A nanobody interface on a cyanobacterial NAD(P)H-binding protein

A leucine near the end of a helix, flanked by an aspartate and a phenylalanine, marks this site on an NAD(P)H-binding protein from Cyanophyceae. Around it, helices and short loops offer a mixture of charged groups, hydrocarbon surface and accessible backbone. The structures and binding effects described here all come from computation, with no experimental measurement behind them.

The target, possibly a single domain of the protein, is: MSIPCHVLVTGATGRTGSIVVQKLQQRPEQFTVRGFARSEQKVQDLFGTTDGFYFGDIRDSQSLEGAIAGCDALVILT

The starting nanobody is: DVQLQESGGGLVQAGGSLRLSCAASGSVDSMLAMGWWRQAPGKEREFVARIDIFGVTTLADSVKGRFTISIDSAENTLALQMNRLKPEDTAVYYCFAYDGESYWGQGTQVTVSS

Structure prediction before any mutation:
Amino acid sequence: MSIPCHVLVTGATGRTGSIVVQKLQQRPEQFTVRGFARSEQKVQDLFGTTDGFYFGDIRDSQSLEGAIAGCDALVILT
Amino acid sequence: DVQLQESGGGLVQAGGSLRLSCAASGSVDSMLAMGWWRQAPGKEREFVARIDIFGVTTLADSVKGRFTISIDSAENTLALQMNRLKPEDTAVYYCFAYDGESYWGQGTQVTVSS
């Protein structure tokens, strides 16, 4: 049984976050990447899709709850 | 502020090739990502290709095997090699760069006649 690790990356449109998302996306057999970001437009511009992204403010616990559900790991970037 | 200028667009017959180039005012090596998007009349702008800071490329499914994206650090340019062109590839092609903010060129028209 091979189960990809489900990883949430916050700050997904920032310098560090976008690099982490891109690195994890290169290994889809090992990782499923979920992003959290403030700007839907920047995600669309950078990644070509909003699939797999949640939008909100990291300081608002309600906006994070849906993004965290089912993840095995969190990369929290501010 | 990064300024981007595309060139190389034009009219080509189906099955032909074009090479687009994008000159950047800032260093291409400092960008988190660079890429190409396109917009056909009456449609939303769609992703075509991206190259990241590690040199890893991502292409849209519709262009895989036909298009190649590359950076020339010496010339400080981004290129898109487009082979086996189809009428469906007709669009304005935009150069894109990202450093935490998005930067867009003004676009170059590519027209593929059947």

Numbering runs sequentially along each chain, without an antibody scheme. The leucine is target L46, which lies in one helix with K42, D45 and F47. Another helix carries R15, I19, Q22, K23 and Q26, and is preceded by the loop residues T13 and G14. Each candidate edits the binder and is compared with the reference, the best design so far, initially the starting nanobody.

The first candidate carries F96E and Y98L in CDR3 and is predicted to bind far more weakly, with no reliable pose. Binder F96 lies against target D45 and L46, while Y98 hydrogen-bonds to the T13 backbone. Leucine cannot make that bond, and glutamate may be repelled by D45.

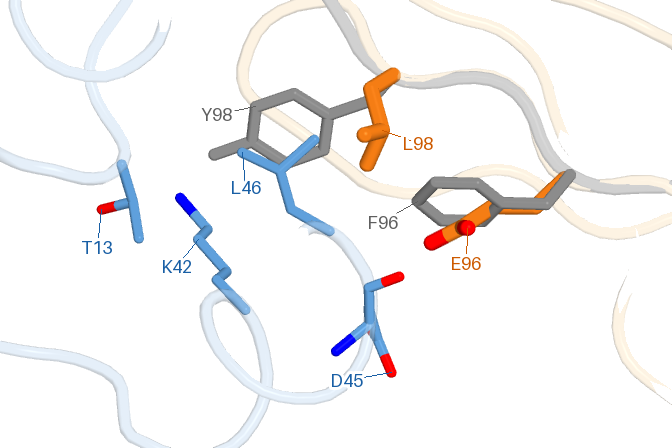
F96E and Y98L overlaid on the reference pose near T13, K42, D45 and L46, with old side chains gray, new ones orange and target residues blue. Throughout, dashed lines are the polar contacts of just the one model drawn; the text counts only contacts that most of the models share.

With L32F and E101L, the modelled interface deteriorates sharply and the placement becomes uncertain. L32, in CDR1, rests on target R15 and I19, where a rigid ring may fit poorly. Leucine at CDR3 position 101 also removes the charge that pairs with target K42.

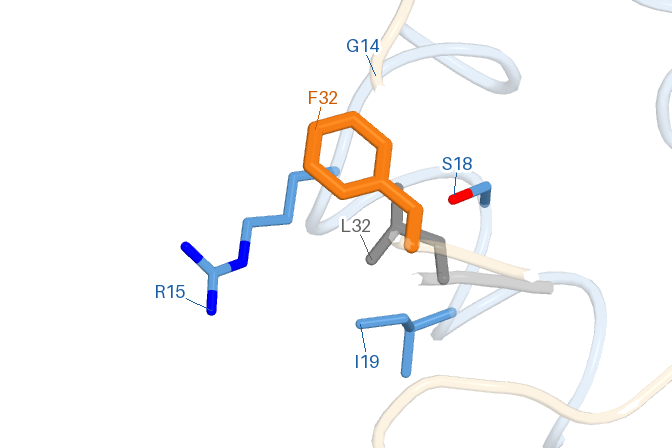
L32F beside target G14, R15, S18 and I19.

Combining A33S in CDR1 with D99M in CDR3 is expected to reduce affinity greatly. No dependable pose emerges. Since A33 only grazes target L46 and D99 has no stable partner, the contacts do not explain the loss.

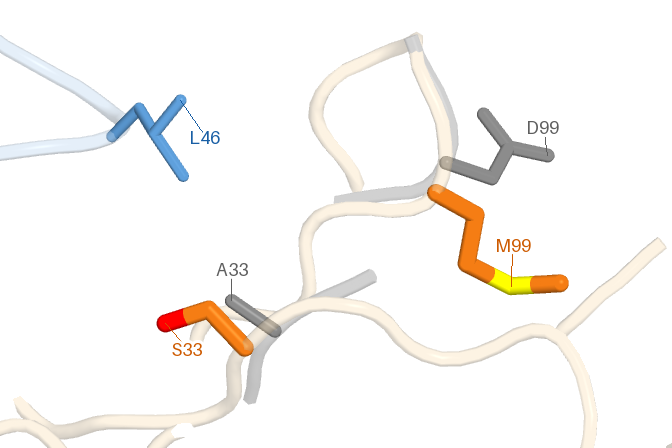
A33S and D99M with target L46.

Next come F96E and Y98M, and the modelled interaction gets much weaker, again without a settled pose. Methionine is more flexible than leucine but equally lacks the hydroxyl to reach target T13, and the acid beside D45 remains a possible cause.

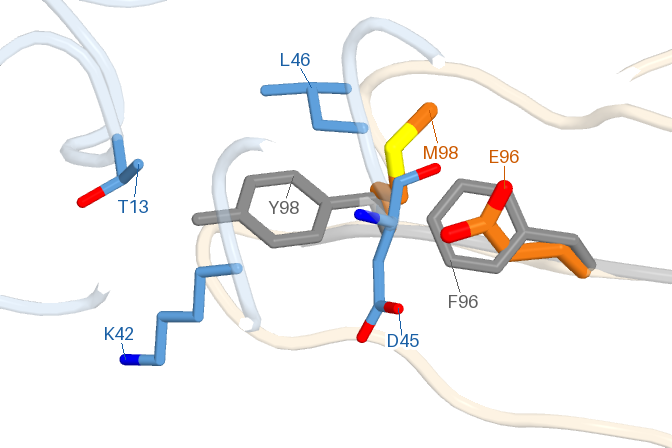
F96E and Y98M overlaid on the reference pose near target T13, K42, D45 and L46.

R50M with D99E is predicted to bind much more weakly and cannot be placed reliably. R50, in CDR2, hydrogen-bonds to the backbone of target L46 and F47, which methionine cannot do. The longer acid at 99 arrives with it, so the cause is unresolved.

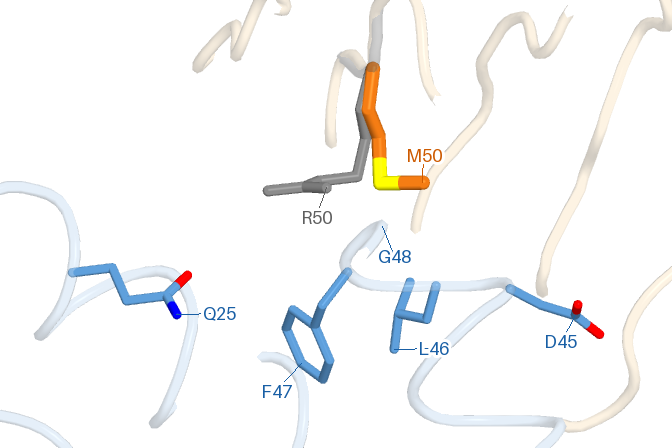
R50M overlaid on the reference pose near target D45, L46, F47 and G48.

With F54M and F96L, the modelled interface improves. In CDR2, M54 keeps the contact with target K23 but gives up I19. L96 keeps D45 but gives up L46, and framework W37 and W104 lose touch with D45. These losses do not explain the gain, although less bulk may let the nanobody settle better. Both edits enter the reference.

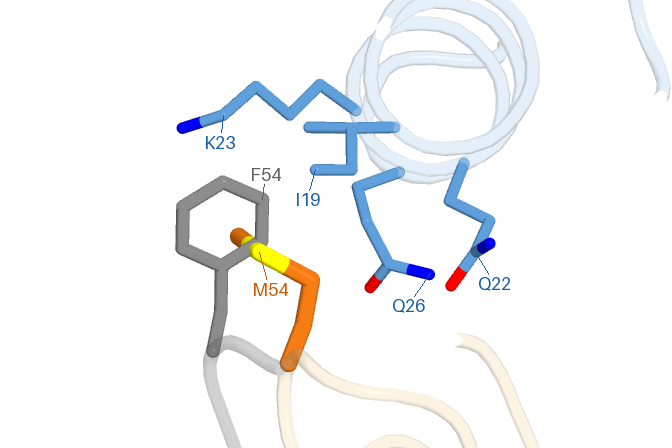
F54M beside target I19, Q22, K23 and Q26.

The pair M54E and S102L is expected to reduce affinity severely, and the pose becomes uncertain. Glutamate could in principle pair with target K23, but offers less hydrocarbon to lie along it than methionine. Leucine removes the CDR3 hydroxyl that bonds to target D45.

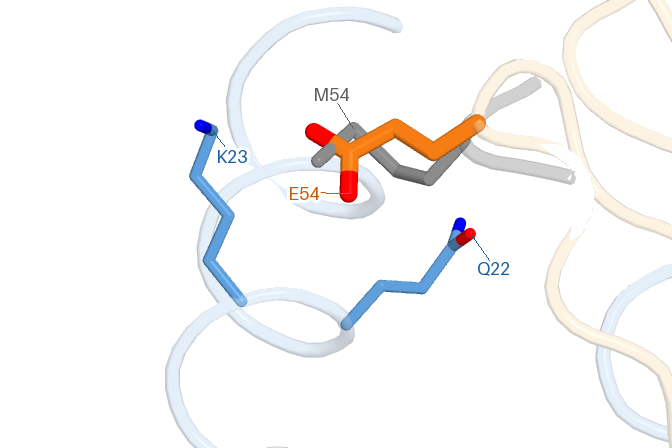
M54E overlaid on the reference pose near target Q22 and K23.

Under L32S and S102N, the modelled interaction gets far weaker, leaving no clear binding arrangement. Serine is probably too short to cover target R15 as L32 does. Asparagine can donate a hydrogen bond, but may not meet D45 with the geometry of S102.

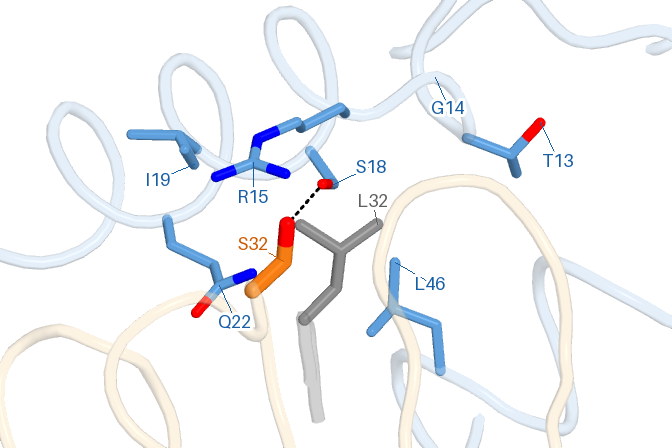
L32S near target R15, S18, I19 and Q22.

D52Y and S102D follow, and the modelled interface deteriorates greatly, with no trustworthy pose. CDR2 residue D52 sits against target Q22, where tyrosine may be too large. Aspartate at 102 replaces a donor to D45 with a like charge.

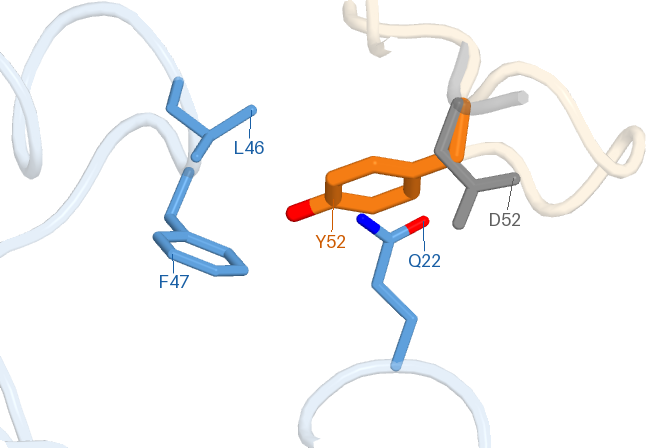
D52Y overlaid on the reference pose near target Q22, L46 and F47.

The candidate with D52G and G100E is predicted to bind more tightly. G52 scarcely reaches target Q22, but binder L32 and I53 gain backbone hydrogen bonds to it, suggesting that removing the side chain allows a closer approach. In CDR3, E100 keeps its backbone bond to K42 and adds packing on G14 and the positively charged R15. Although W37 loses target G48, this becomes the reference, with the credit undivided between the edits.

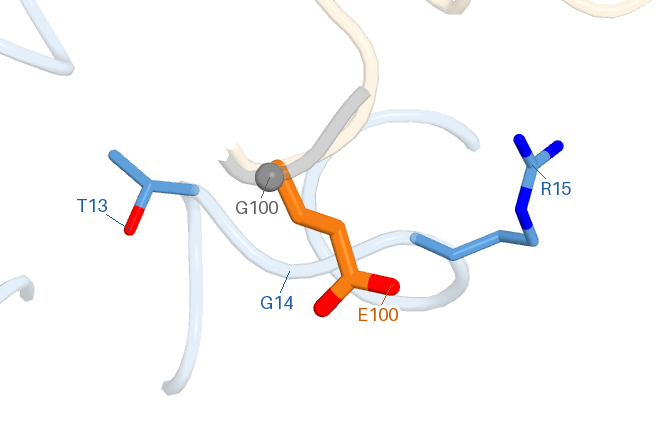
G100E beside target T13, G14 and R15.

Introducing R50F and S102D makes the modelled interaction much weaker, and no convincing pose remains. Phenylalanine cannot keep R50's bond to the target L46 backbone and may crowd target F47. The acid facing D45 could also account for the loss.

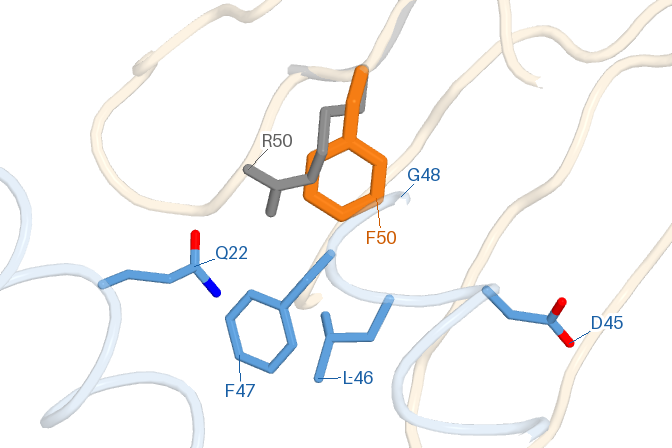
R50F overlaid on the reference pose near target D45, L46, F47 and G48.

L32M together with I53A is expected to reduce affinity greatly. M32 touches target G14 and R15 but loses I19, while A53 gives up the isoleucine's packing on I19, Q22 and K23. Both backbone bonds to Q22 disappear, and E100 leaves G14. W37 regains G48, apparently little compensation for a loosened hold on the helix.

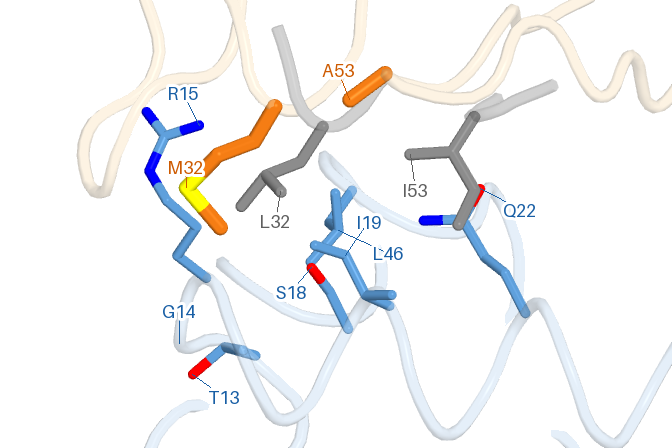
L32M and I53A near target G14, R15, I19 and Q22.

For L96F with Y98V, the modelled interface deteriorates steeply and the pose is unresolved. Y98 in the reference bonds to target T13 and lies on K42 and L46, a span valine cannot match. Because the starting design accommodates F96, the valine is the likelier cause.

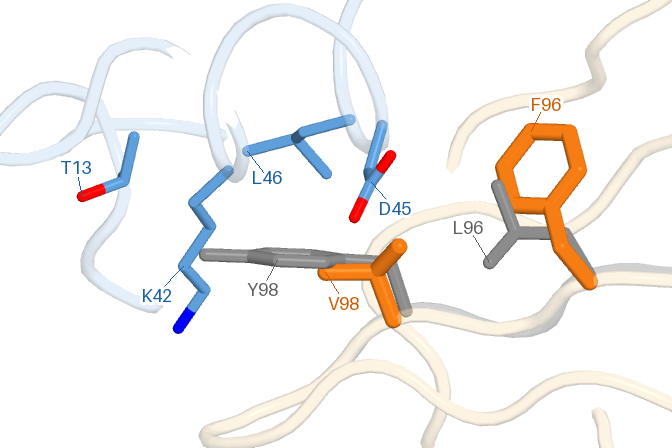
L96F and Y98V with target T13, K42, D45 and L46.

A candidate bearing L96Q and Y98R is predicted to bind far more weakly, without a reliable placement. Glutamine makes the contact with target D45 more polar. Arginine has reach and hydrogen-bond donors, but lacks the aromatic ring and may be repelled by K42.

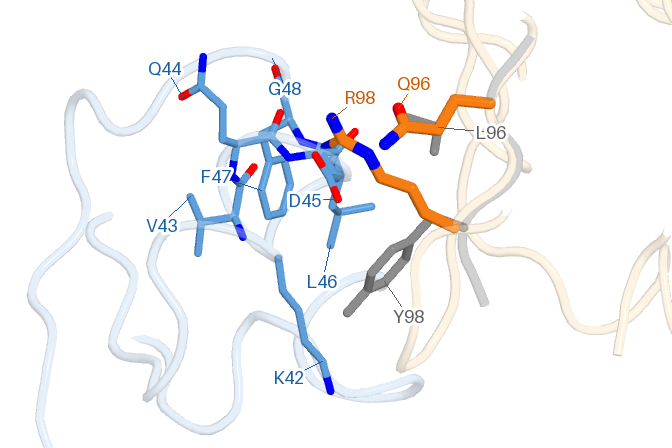
L96Q and Y98R overlaid on the reference pose near target K42, D45 and L46.

With Y98F and D99F, the modelled interaction gets much weaker and the pose is again in doubt. Position 98 keeps its ring but loses the hydroxyl for target T13. D99 forms a salt bridge with R15 in the current reference, so this candidate removes two polar links together.

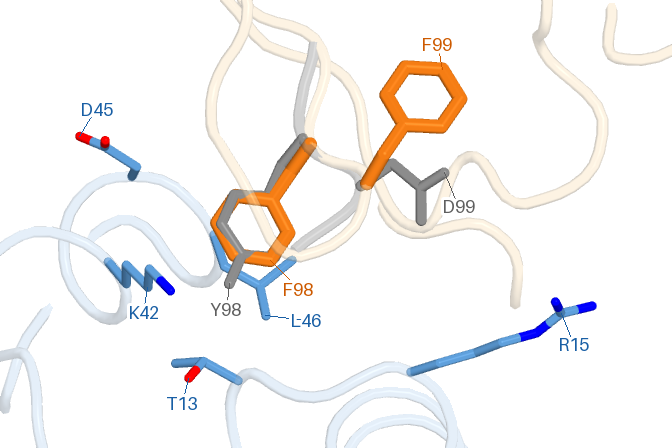
Y98F and D99F with target T13, R15, K42, D45 and L46.

R50V combined with M54F is expected to enhance affinity. V50 keeps its packing on target F47 without the bond to L46, showing that the model can do without that bond. The restored F54 spreads over I19, Q22, K23 and Q26, where methionine touches only the last two. This broader cover plausibly outweighs the packing lost by I53 on I19 and Q22 and by S102 on D45. Both edits join the reference.

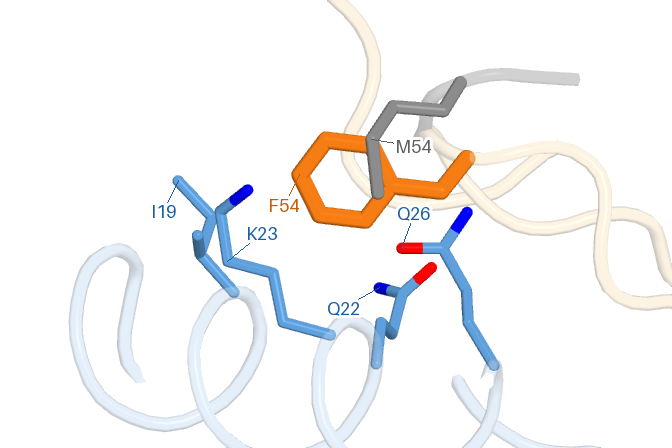
M54F beside target I19, Q22, K23 and Q26.

With A33T and L96T, the modelled interface deteriorates. T33 keeps its contact with target L46 and adds a bond to its backbone, and binder V56 picks up Q25. However, T96 no longer holds D45, and both E100 and E101 lose their links to K42. The new hydrogen bond seems not to repay the loss of CDR3 contacts.

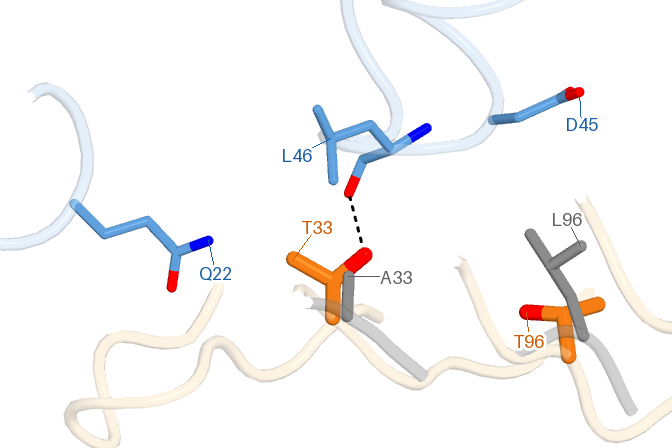
A33T and L96T with target Q22, D45 and L46.

The best design overall carries R50V, D52G, F96L and G100E, with position 54 back at phenylalanine. It has a confidently modelled interface and is predicted to bind far more tightly than the start.

Its sequence is: DVQLQESGGGLVQAGGSLRLSCAASGSVDSMLAMGWWRQAPGKEREFVAVIGIFGVTTLADSVKGRFTISIDSAENTLALQMNRLKPEDTAVYYCLAYDEESYWGQGTQVTVSS

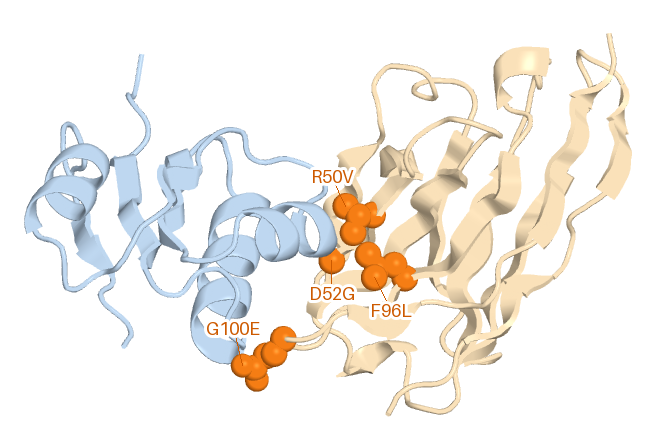
The final complex, with the target pale blue, the binder pale orange and side chains that differ from the start as orange spheres.

The predictions favor a binder that holds both helices, though paired edits leave each position's role an inference. CDR3 supplies a tyrosine at 98 to bond to target T13 and cover K42 and L46, acids at 99, 100 and 101 around R15 and K42, and a serine at 102 to bond to D45. Leucine at 32, isoleucine at 53 and phenylalanine at 54 suit the helix from R15 to Q26, with glycine at 52 leaving room for backbone bonds to Q22. Modest nonpolar side chains at 33, 50 and 96 suit target L46, F47 and D45, respectively. The predictions argue against acids facing D45, bulky rings at 32, 50 or 52, and any replacement tried for Y98 or S102.